The surface this nanobody covers is a patch of beta strands and an adjoining loop, where lysines and a glutamate lie among histidine, tyrosine and isoleucine side chains. It belongs to a T9SS type A sorting domain-containing protein from Salegentibacter sp. BLCTC. All structures and outcomes here are computed predictions, not assay results.

Target sequence: KSSLNVSLAPNPVNSGGTMELLTDFPEEELETMHLSIHNLNGGLIQQMKSNSKSTNITLPYNLEIGVYILKIETKSIYKSLKFIVK

Starting nanobody: QVQLVESGGGLVQPGGSLRLSCAASGSLSSFWIMGWYRQAPGEQRESVASMFSLGTIDYADSVKGRFTISRDNAKNTVALQMNSLKPEDTAVYYCHAGEFEGEDGRPYWGQGTQVTVSS

This is the structural model for those sequences.
């Protein structure tokens, strides 16, 4: 079975900037798609729901420079992506 | 490997209640989702209730207000309280969990427990 694709841009992104998440997930998976951003220690930075193949994610203004993880969760799909705040 | 074991199924009259339980062999903290699906004869398996790791809960429209999903982290169990049962709730109920592994996830299923609501 084909892998499902995700992309996240821009990367790196500025603190307070906006990234776009693109997915090719089936519509039924999108109905319950949950997104969360974590630092490398597992601390939760923000979370949101989306039901679209394209989602804009706007970061808090005062994020430390470094590597973060975007977790993408649906009923059947889990993906995580690293990104850099500059 | 994760093992999921359901219990609590049975025969009940319409309007009655049952509580299903699912015991997991691993830590619940390794799952992004746990939940319950059901399958009636000749039907596709459908989602009934799901609990995501950060606490969000989704229910099928047909069970909202009647079913409640909960978890007990100390016992590594997830339960489904089913109230006001109807004949259309008759099905095999499966515990489901998604374990994250690196950047991706892996699904697990229990063997199922029969729930029969007879009028």
């Amino acid at each position: 079975k084909s892998s499902l694709n995700v992309s996240l841009a821009p990367n790196p992104v500025n603190s307070g900037g906006t990234m776009e998440l693109l997915t090719d997930f089936p519509e039924e998976e999108l109905e319950t798609m949950h997104l969360s951003i974590h630092n490398l220690n597992g601390g939760l930075i923000q979370q949101m729901k989306s039901n679209s193949k394209s989602t804009n994610i706007t970061l808090p203004y005062n994020l430390e420079i470094g590597v973060y993880i975007l977790k993408i969760e649906t009923k059947s799909i889990y993906k995580s992506l690293k990104f850099i705040v500059k | 490997q994760v093992q999921l074991v359901e219990s609590g199924g049975g025969l009940v009259q319409p309007g009655g209640s049952l509580r299903l339980s699912c015991a997991a062999s691993g830590s619940l903290s390794s799952f992004w989702i746990m939940g319950w699906y059901r399958q009636a004869p000749g039907e596709q398996r459908e989602s009934v209730a799901s609990m995501f790791s950060l606490g969000t809960i989704d229910y099928a429209d047909s069970v909202k207000g009647r079913f409640t999903i909960s978890r007990d982290n100390a016992k590594n169990t997830v339960a489904l309280q089913m109230n006001s049962l109807k004949p259309e709730d008759t099905a095999v109920y499966y515990c489901h969990a998604g374990e994250f592994e690196g950047e991706d996830g892996r699904p697990y299923w229990g063997q199922g427990t029969q729930v029969t609501v007879s009028s």

Residues are numbered sequentially along each chain, not by an antibody scheme. Each mutant carries swaps in the nanobody and is compared with the reference, the best design so far.

The first mutant combines Trp32Arg in CDR1 with Glu103Asp and Gly105Ala in CDR3. Trp32 rests against target Glu73, Ser76, Ile77 and Tyr78 and hydrogen-bonds to the Thr74 backbone. Glu103 pairs backbones with target Ser80, and Gly105 grazes target Tyr78. Scoring the trio suggests poorer binding, and no reliable pose emerges. Losing the well-connected tryptophan is a plausible cause, though the swaps cannot be separated.

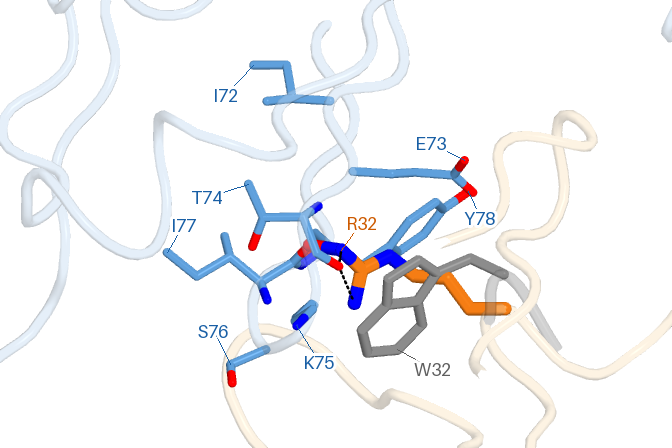
Trp32Arg near target Glu73, Thr74 and Tyr78, with the old side chain gray, the new one orange and target residues blue. Each close-up shows one of several predicted models, with close polar atoms joined by dashes; the text goes by what most predictions agree on, which may be fewer bonds.

Ile33Val shortens a CDR1 side chain that leans on target Lys75. Under this swap, the interface is predicted to weaken. The nanobody's placement becomes uncertain, perhaps because valine offers the lysine's hydrocarbon stem less support.

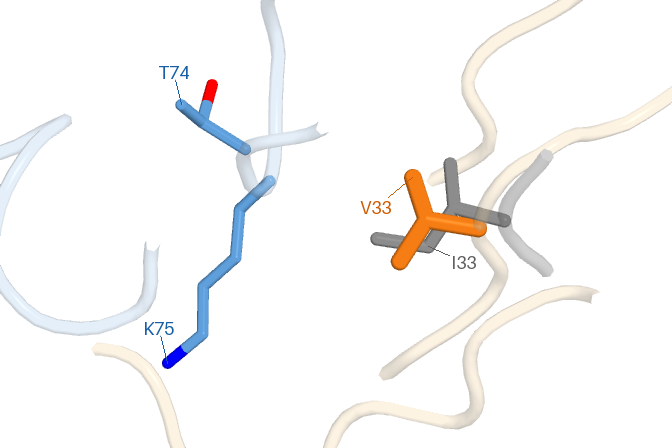
Ile33Val beside target Thr74 and Lys75.

Gly102Ser adds a side chain where CDR3 brushes target Tyr78 and Ser80. Modelled in the complex, this mutant is seemingly a weaker binder. It has no dependable pose to inspect, but the loop may need glycine's backbone freedom.

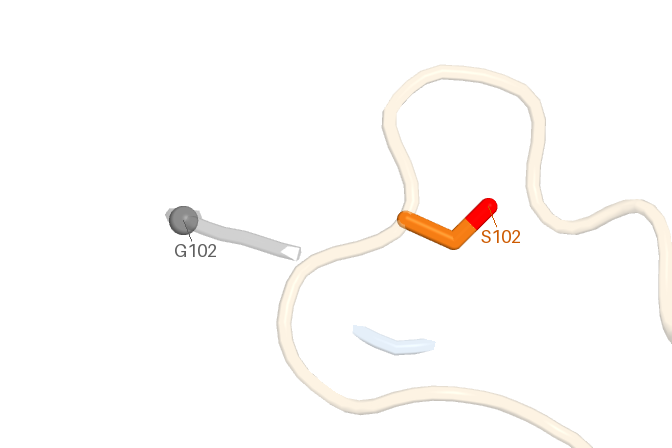
Gly102Ser, with no target residue close enough to draw.

Phe52Ser removes a CDR2 ring lying against target His34, Glu73, Thr74 and Lys75. With serine in place, predicted engagement is worse than the reference's. No clear binding mode remains, probably because serine cannot cover the same surface.

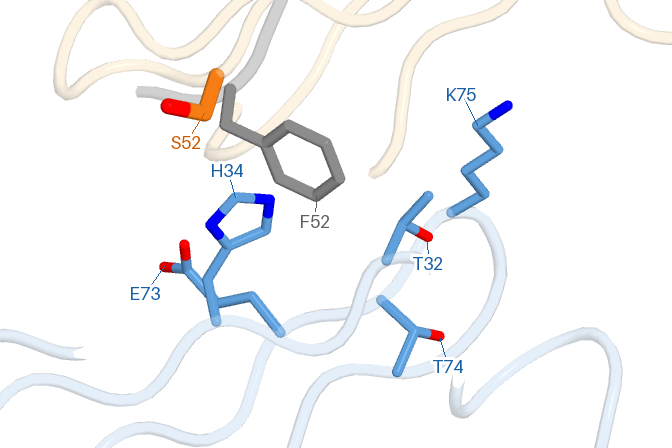
Phe52Ser among target His34, Glu73, Thr74 and Lys75.

Trp32Thr, Phe52Lys and Leu54Gln replace both aromatics around target Glu73, along with a leucine that skims target Ser36, Leu44 and Gln47. The calculation points to poorer binding and leaves the pose unresolved. Trading three hydrophobic side chains for polar ones likely sacrifices packing.

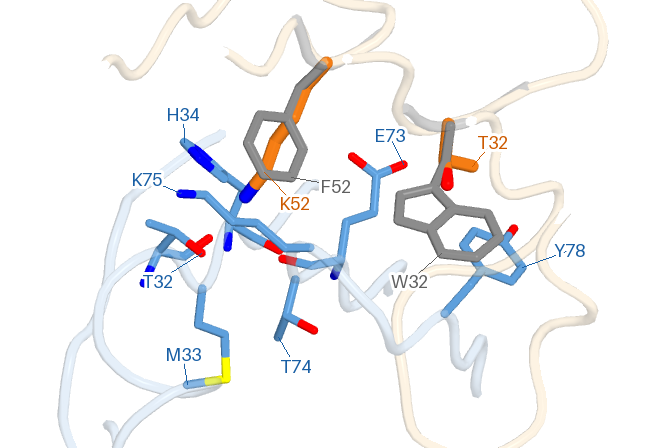
Phe52Lys and Trp32Thr near target His34, Glu73, Lys75 and Tyr78.

Thr56Trp enlarges a CDR2 residue that touches target His34. The interface is expected to become stronger. Tryptophan keeps that contact and reaches target Gln47 and Lys49, so its broad ring probably helps by covering the neighbouring strand. Thr56Trp joins the reference.

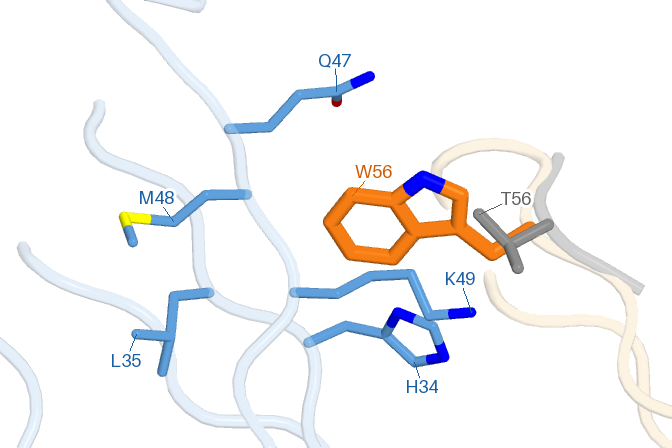
Thr56Trp with target His34, Gln47 and Lys49.

Ser53Tyr puts a ring where CDR2 only just meets target Glu73. In the model, this mutant looks like a weaker binder. It finds no convincing pose, and tyrosine may simply be too bulky here.

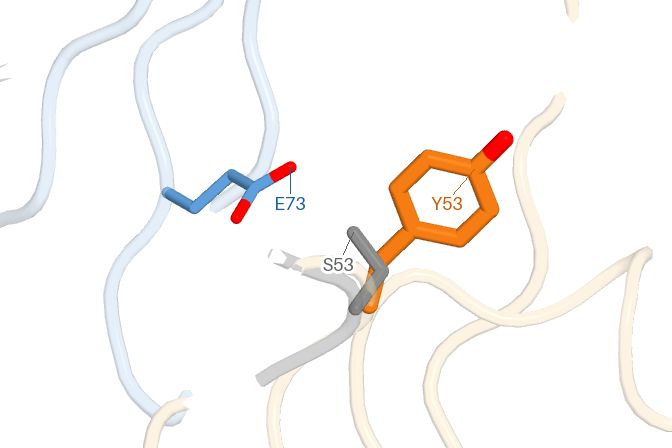
Ser53Tyr beside target Glu73.

Pro107Gln changes a CDR3 residue with no lasting target contact. With glutamine in place, the target is predicted to be engaged better than by the reference. Gln107 settles against target Ser76, and either that contact or release from proline's rigidity could explain the gain. The swap is carried forward.

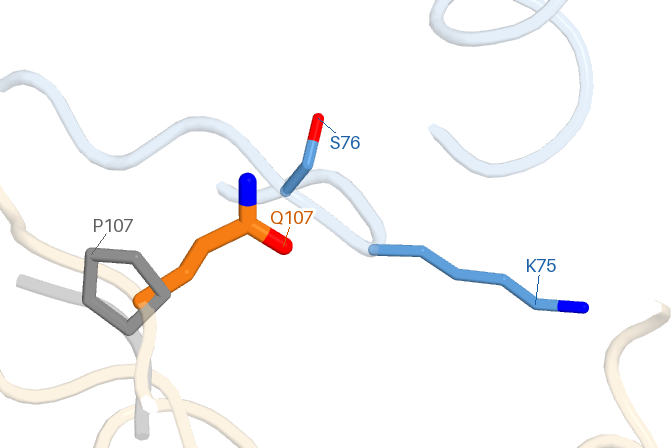
Pro107Gln near target Lys75 and Ser76.

Ser53Gly strips away the small side chain that grazes target Glu73. Scoring it suggests much poorer binding, with no trustworthy pose. Since tyrosine also loses, the site may need serine's particular pairing of small size and a hydroxyl.

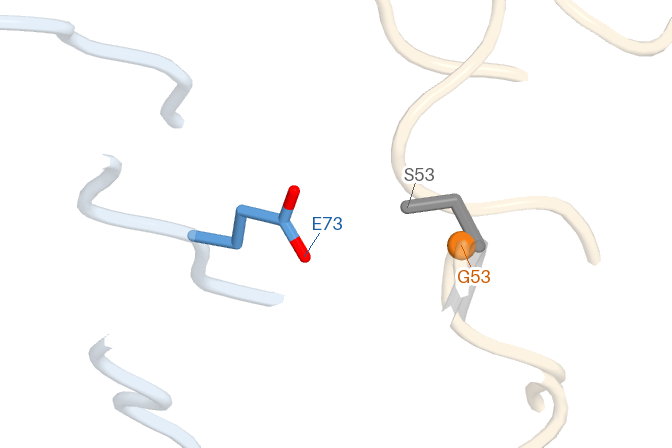
Ser53Gly beside target Glu73.

Asp58Thr neutralizes a CDR2 residue resting on target Lys75. Under this swap, the computed interface becomes far weaker. The geometry is uncertain, but a negative charge plausibly suits this lysine-bearing surface.

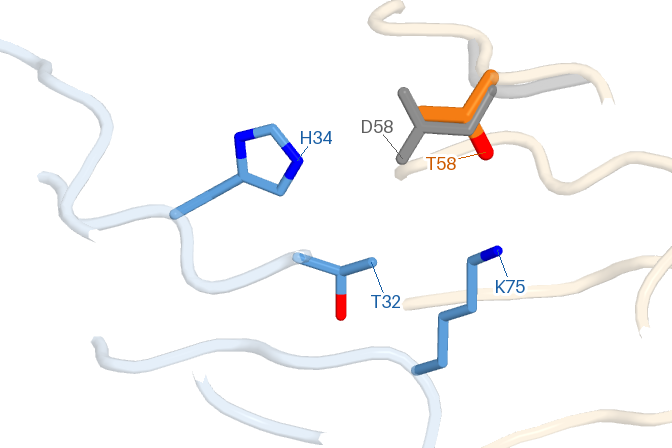
Asp58Thr with target Thr32, His34 and Lys75.

Ile33Leu moves the branch point of another side chain touching target Lys75. The modelled mutant appears to bind more weakly. Leucine still meets the lysine, and nanobody Asp58 gains a hydrogen bond to target His34, so the contacts do not explain the loss.

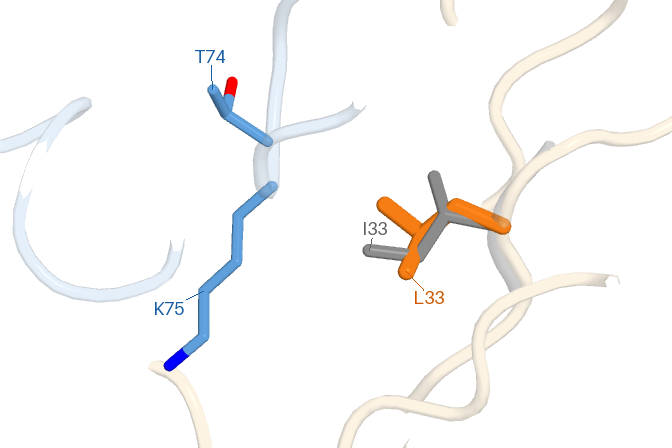
Ile33Leu beside target Thr74 and Lys75.

Ile33Val, Ser53Thr and Asp58Gln together alter two neighbours of target Lys75 and the serine near target Glu73. With all three in place, predicted engagement falls far below the reference's. No stable placement is identified, and this mutant alone cannot apportion the blame.

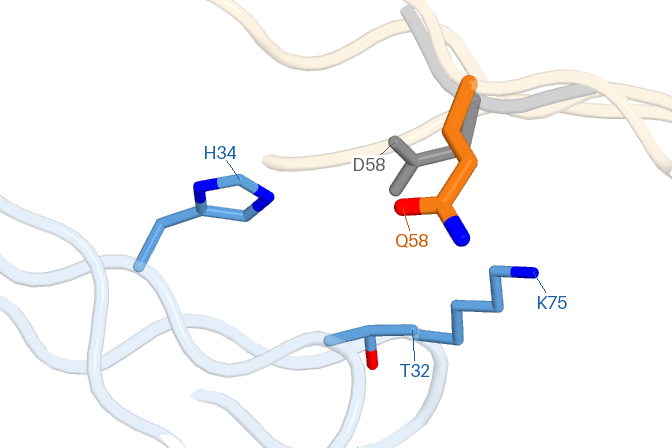
Asp58Gln in the triple mutant, with target Thr32, His34 and Lys75.

Asp58Gln now comes alone, replacing the acid against target Lys75 with a longer amide. The calculation suggests much poorer binding, again without a reliable pose. This swap is therefore enough for a large loss and, like threonine, points to the missing charge.

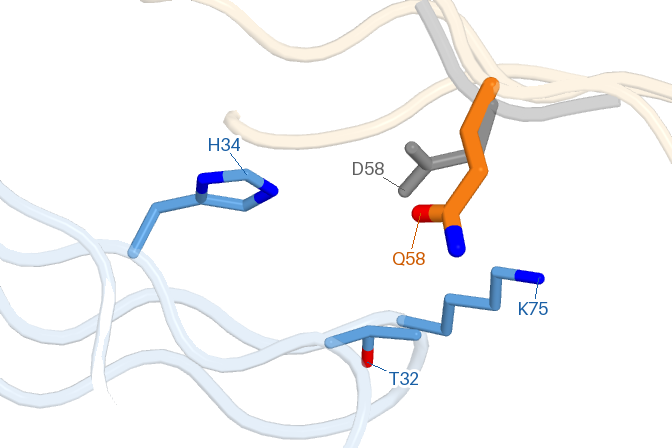
Asp58Gln alone, with target Thr32, His34 and Lys75.

Gly102Ala adds just a methyl group where CDR3 skims target Tyr78 and Ser80. The interface is expected to become much weaker, and the pose is unresolved. With serine also disfavoured, a backbone shape that requires glycine seems likely.

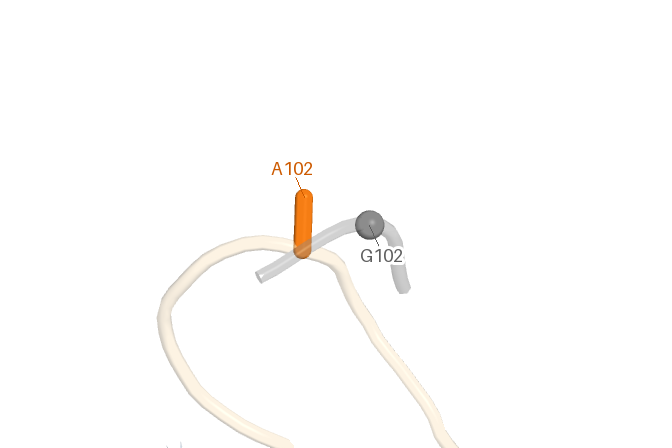
Gly102Ala, with no target residue within drawing distance.

Phe100Thr exchanges a CDR3 ring lying on target Tyr78 for a small, branched side chain. Modelled with the target, the mutant is seemingly a stronger binder. Threonine touches the same tyrosine, so the contacts offer no clear reason, though less bulk may let the loop sit more comfortably. Thr100 enters the reference.

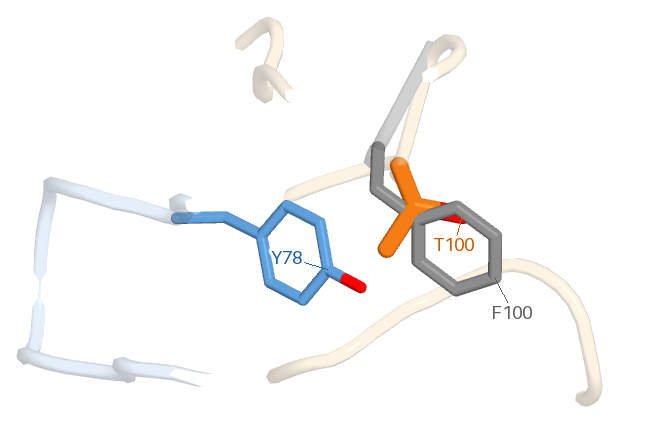
Phe100Thr against target Tyr78.

Asp58Glu, Glu99Ser and Asp104Phe arrive together. In the current reference, Asp58 only brushes target Thr32, His34 and Lys75, Glu99 in CDR3 has no steady partner, and Asp104 forms a salt bridge with target Lys79. With these swaps in place, predicted engagement improves, and all three are kept.

Glu58 hydrogen-bonds to target His34 and forms a salt bridge with target Lys49, while Ser99 still lacks a steady contact. Phe104 nestles against target Leu4, Ile77 and Lys79 and pairs backbones with Tyr78, although nanobody Glu103 loses its backbone bond to target Ser80. Both the longer acid and the hydrophobic packing may contribute, but neither is isolated here.

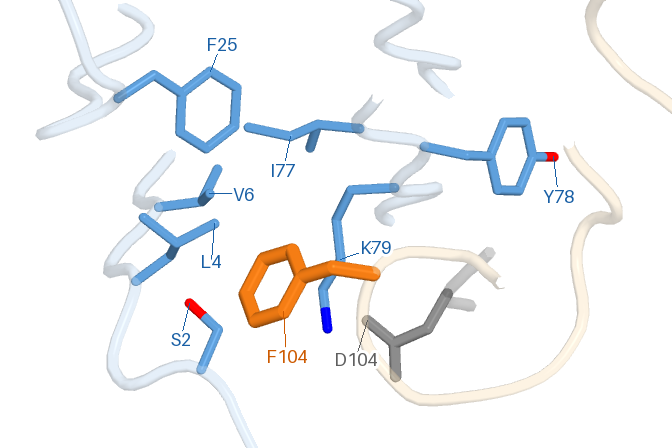
Asp104Phe among target Leu4, Ile77, Tyr78 and Lys79.

Phe104Arg puts a positive charge in place of the ring on target Leu4, Ile77 and Lys79. Scoring this swap suggests poorer binding. Arginine retains the target Leu4 contact and the backbone bond to Tyr78 but lets go of Ile77 and Lys79, while nanobody Leu54 picks up target Leu44. The ring probably fits this partly hydrophobic spot better than a cation does beside a lysine.

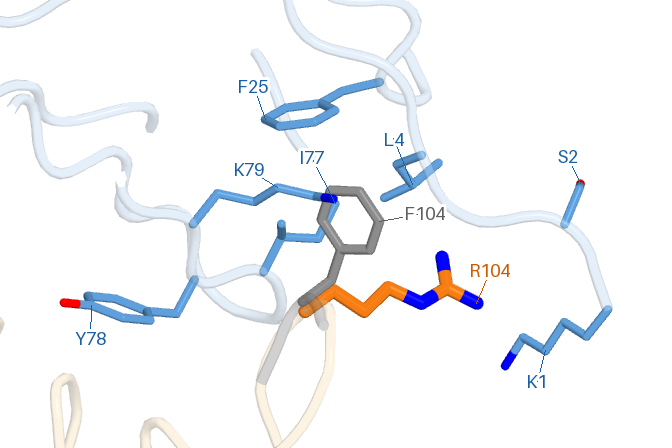
Phe104Arg among target Leu4, Ile77, Tyr78 and Lys79.

Leu54Phe enlarges a CDR2 residue that now leans on target His38. Under this swap, the modelled interface weakens. Phenylalanine keeps that contact and adds target Glu73, but nanobody Ser53 loses its hydrogen bond to that glutamate. Target His34 also loses its packing with nanobody Phe52 and its hydrogen bond with Glu58, so the larger ring seems to unsettle its CDR2 neighbours.

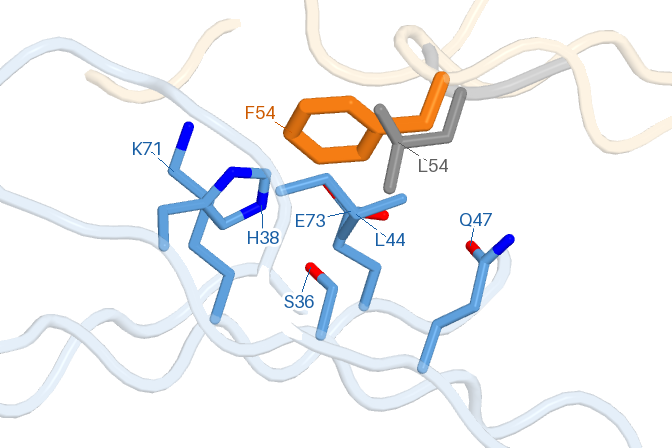
Leu54Phe near target His38, Leu44 and Glu73.

Trp32Leu, Ile33Gln and Thr100Met change the tryptophan spanning the target's Glu73 to Tyr78 stretch, the isoleucine on target Lys75 and the threonine on target Tyr78. In the model, this mutant looks like a far weaker binder. It has no credible pose. Disrupted CDR1 packing would fit the earlier results, though methionine's share is unknown.

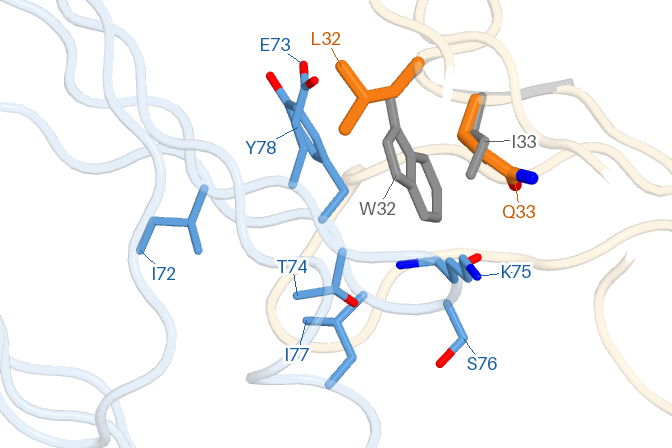
Trp32Leu and Ile33Gln near target Glu73, Lys75 and Tyr78.

The best design overall carries Thr56Trp, Asp58Glu, Glu99Ser, Phe100Thr, Asp104Phe and Pro107Gln. It is predicted to bind far better than the starting nanobody, with moderate confidence in the modelled interface.

Final nanobody: QVQLVESGGGLVQPGGSLRLSCAASGSLSSFWIMGWYRQAPGEQRESVASMFSLGWIEYADSVKGRFTISRDNAKNTVALQMNSLKPEDTAVYYCHAGSTEGEFGRQYWGQGTQVTVSS

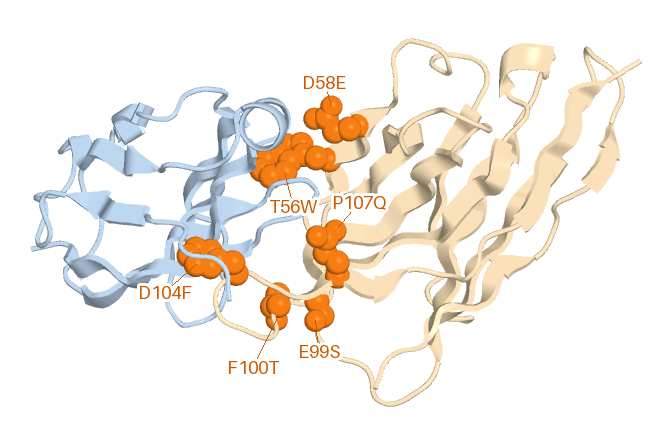
The final complex, with the target pale blue, the nanobody pale orange and side chains that differ from the start as orange spheres.

The predictions favor a binder that cradles the target's Glu73 to Tyr78 stretch. Nanobody Trp32 and Phe52 supply aromatic surface there, while Ile33 and framework Ser47 hold target Lys75. In CDR2, the preferred side chains are a serine at 53 that can hydrogen-bond to target Glu73, a broad ring at 56 over target His34 and Gln47, and an acid at 58, where glutamate reaches target Lys49. In CDR3, they are a compact threonine at 100, glycine at 102, a hydrophobic ring at 104 against target Leu4 and Ile77, and glutamine at 107 beside target Ser76.

The same predictions argue against stripping the nanobody's aromatics at 32 and 52, though the former changes only in combinations, and against neutralizing 58, enlarging 54 to phenylalanine or placing arginine at 104. Modest swaps deserve caution too. Neither valine nor leucine stands in for Ile33, and Ser53 and Gly102, which hardly meet the target at the outset, are favored over every replacement tried.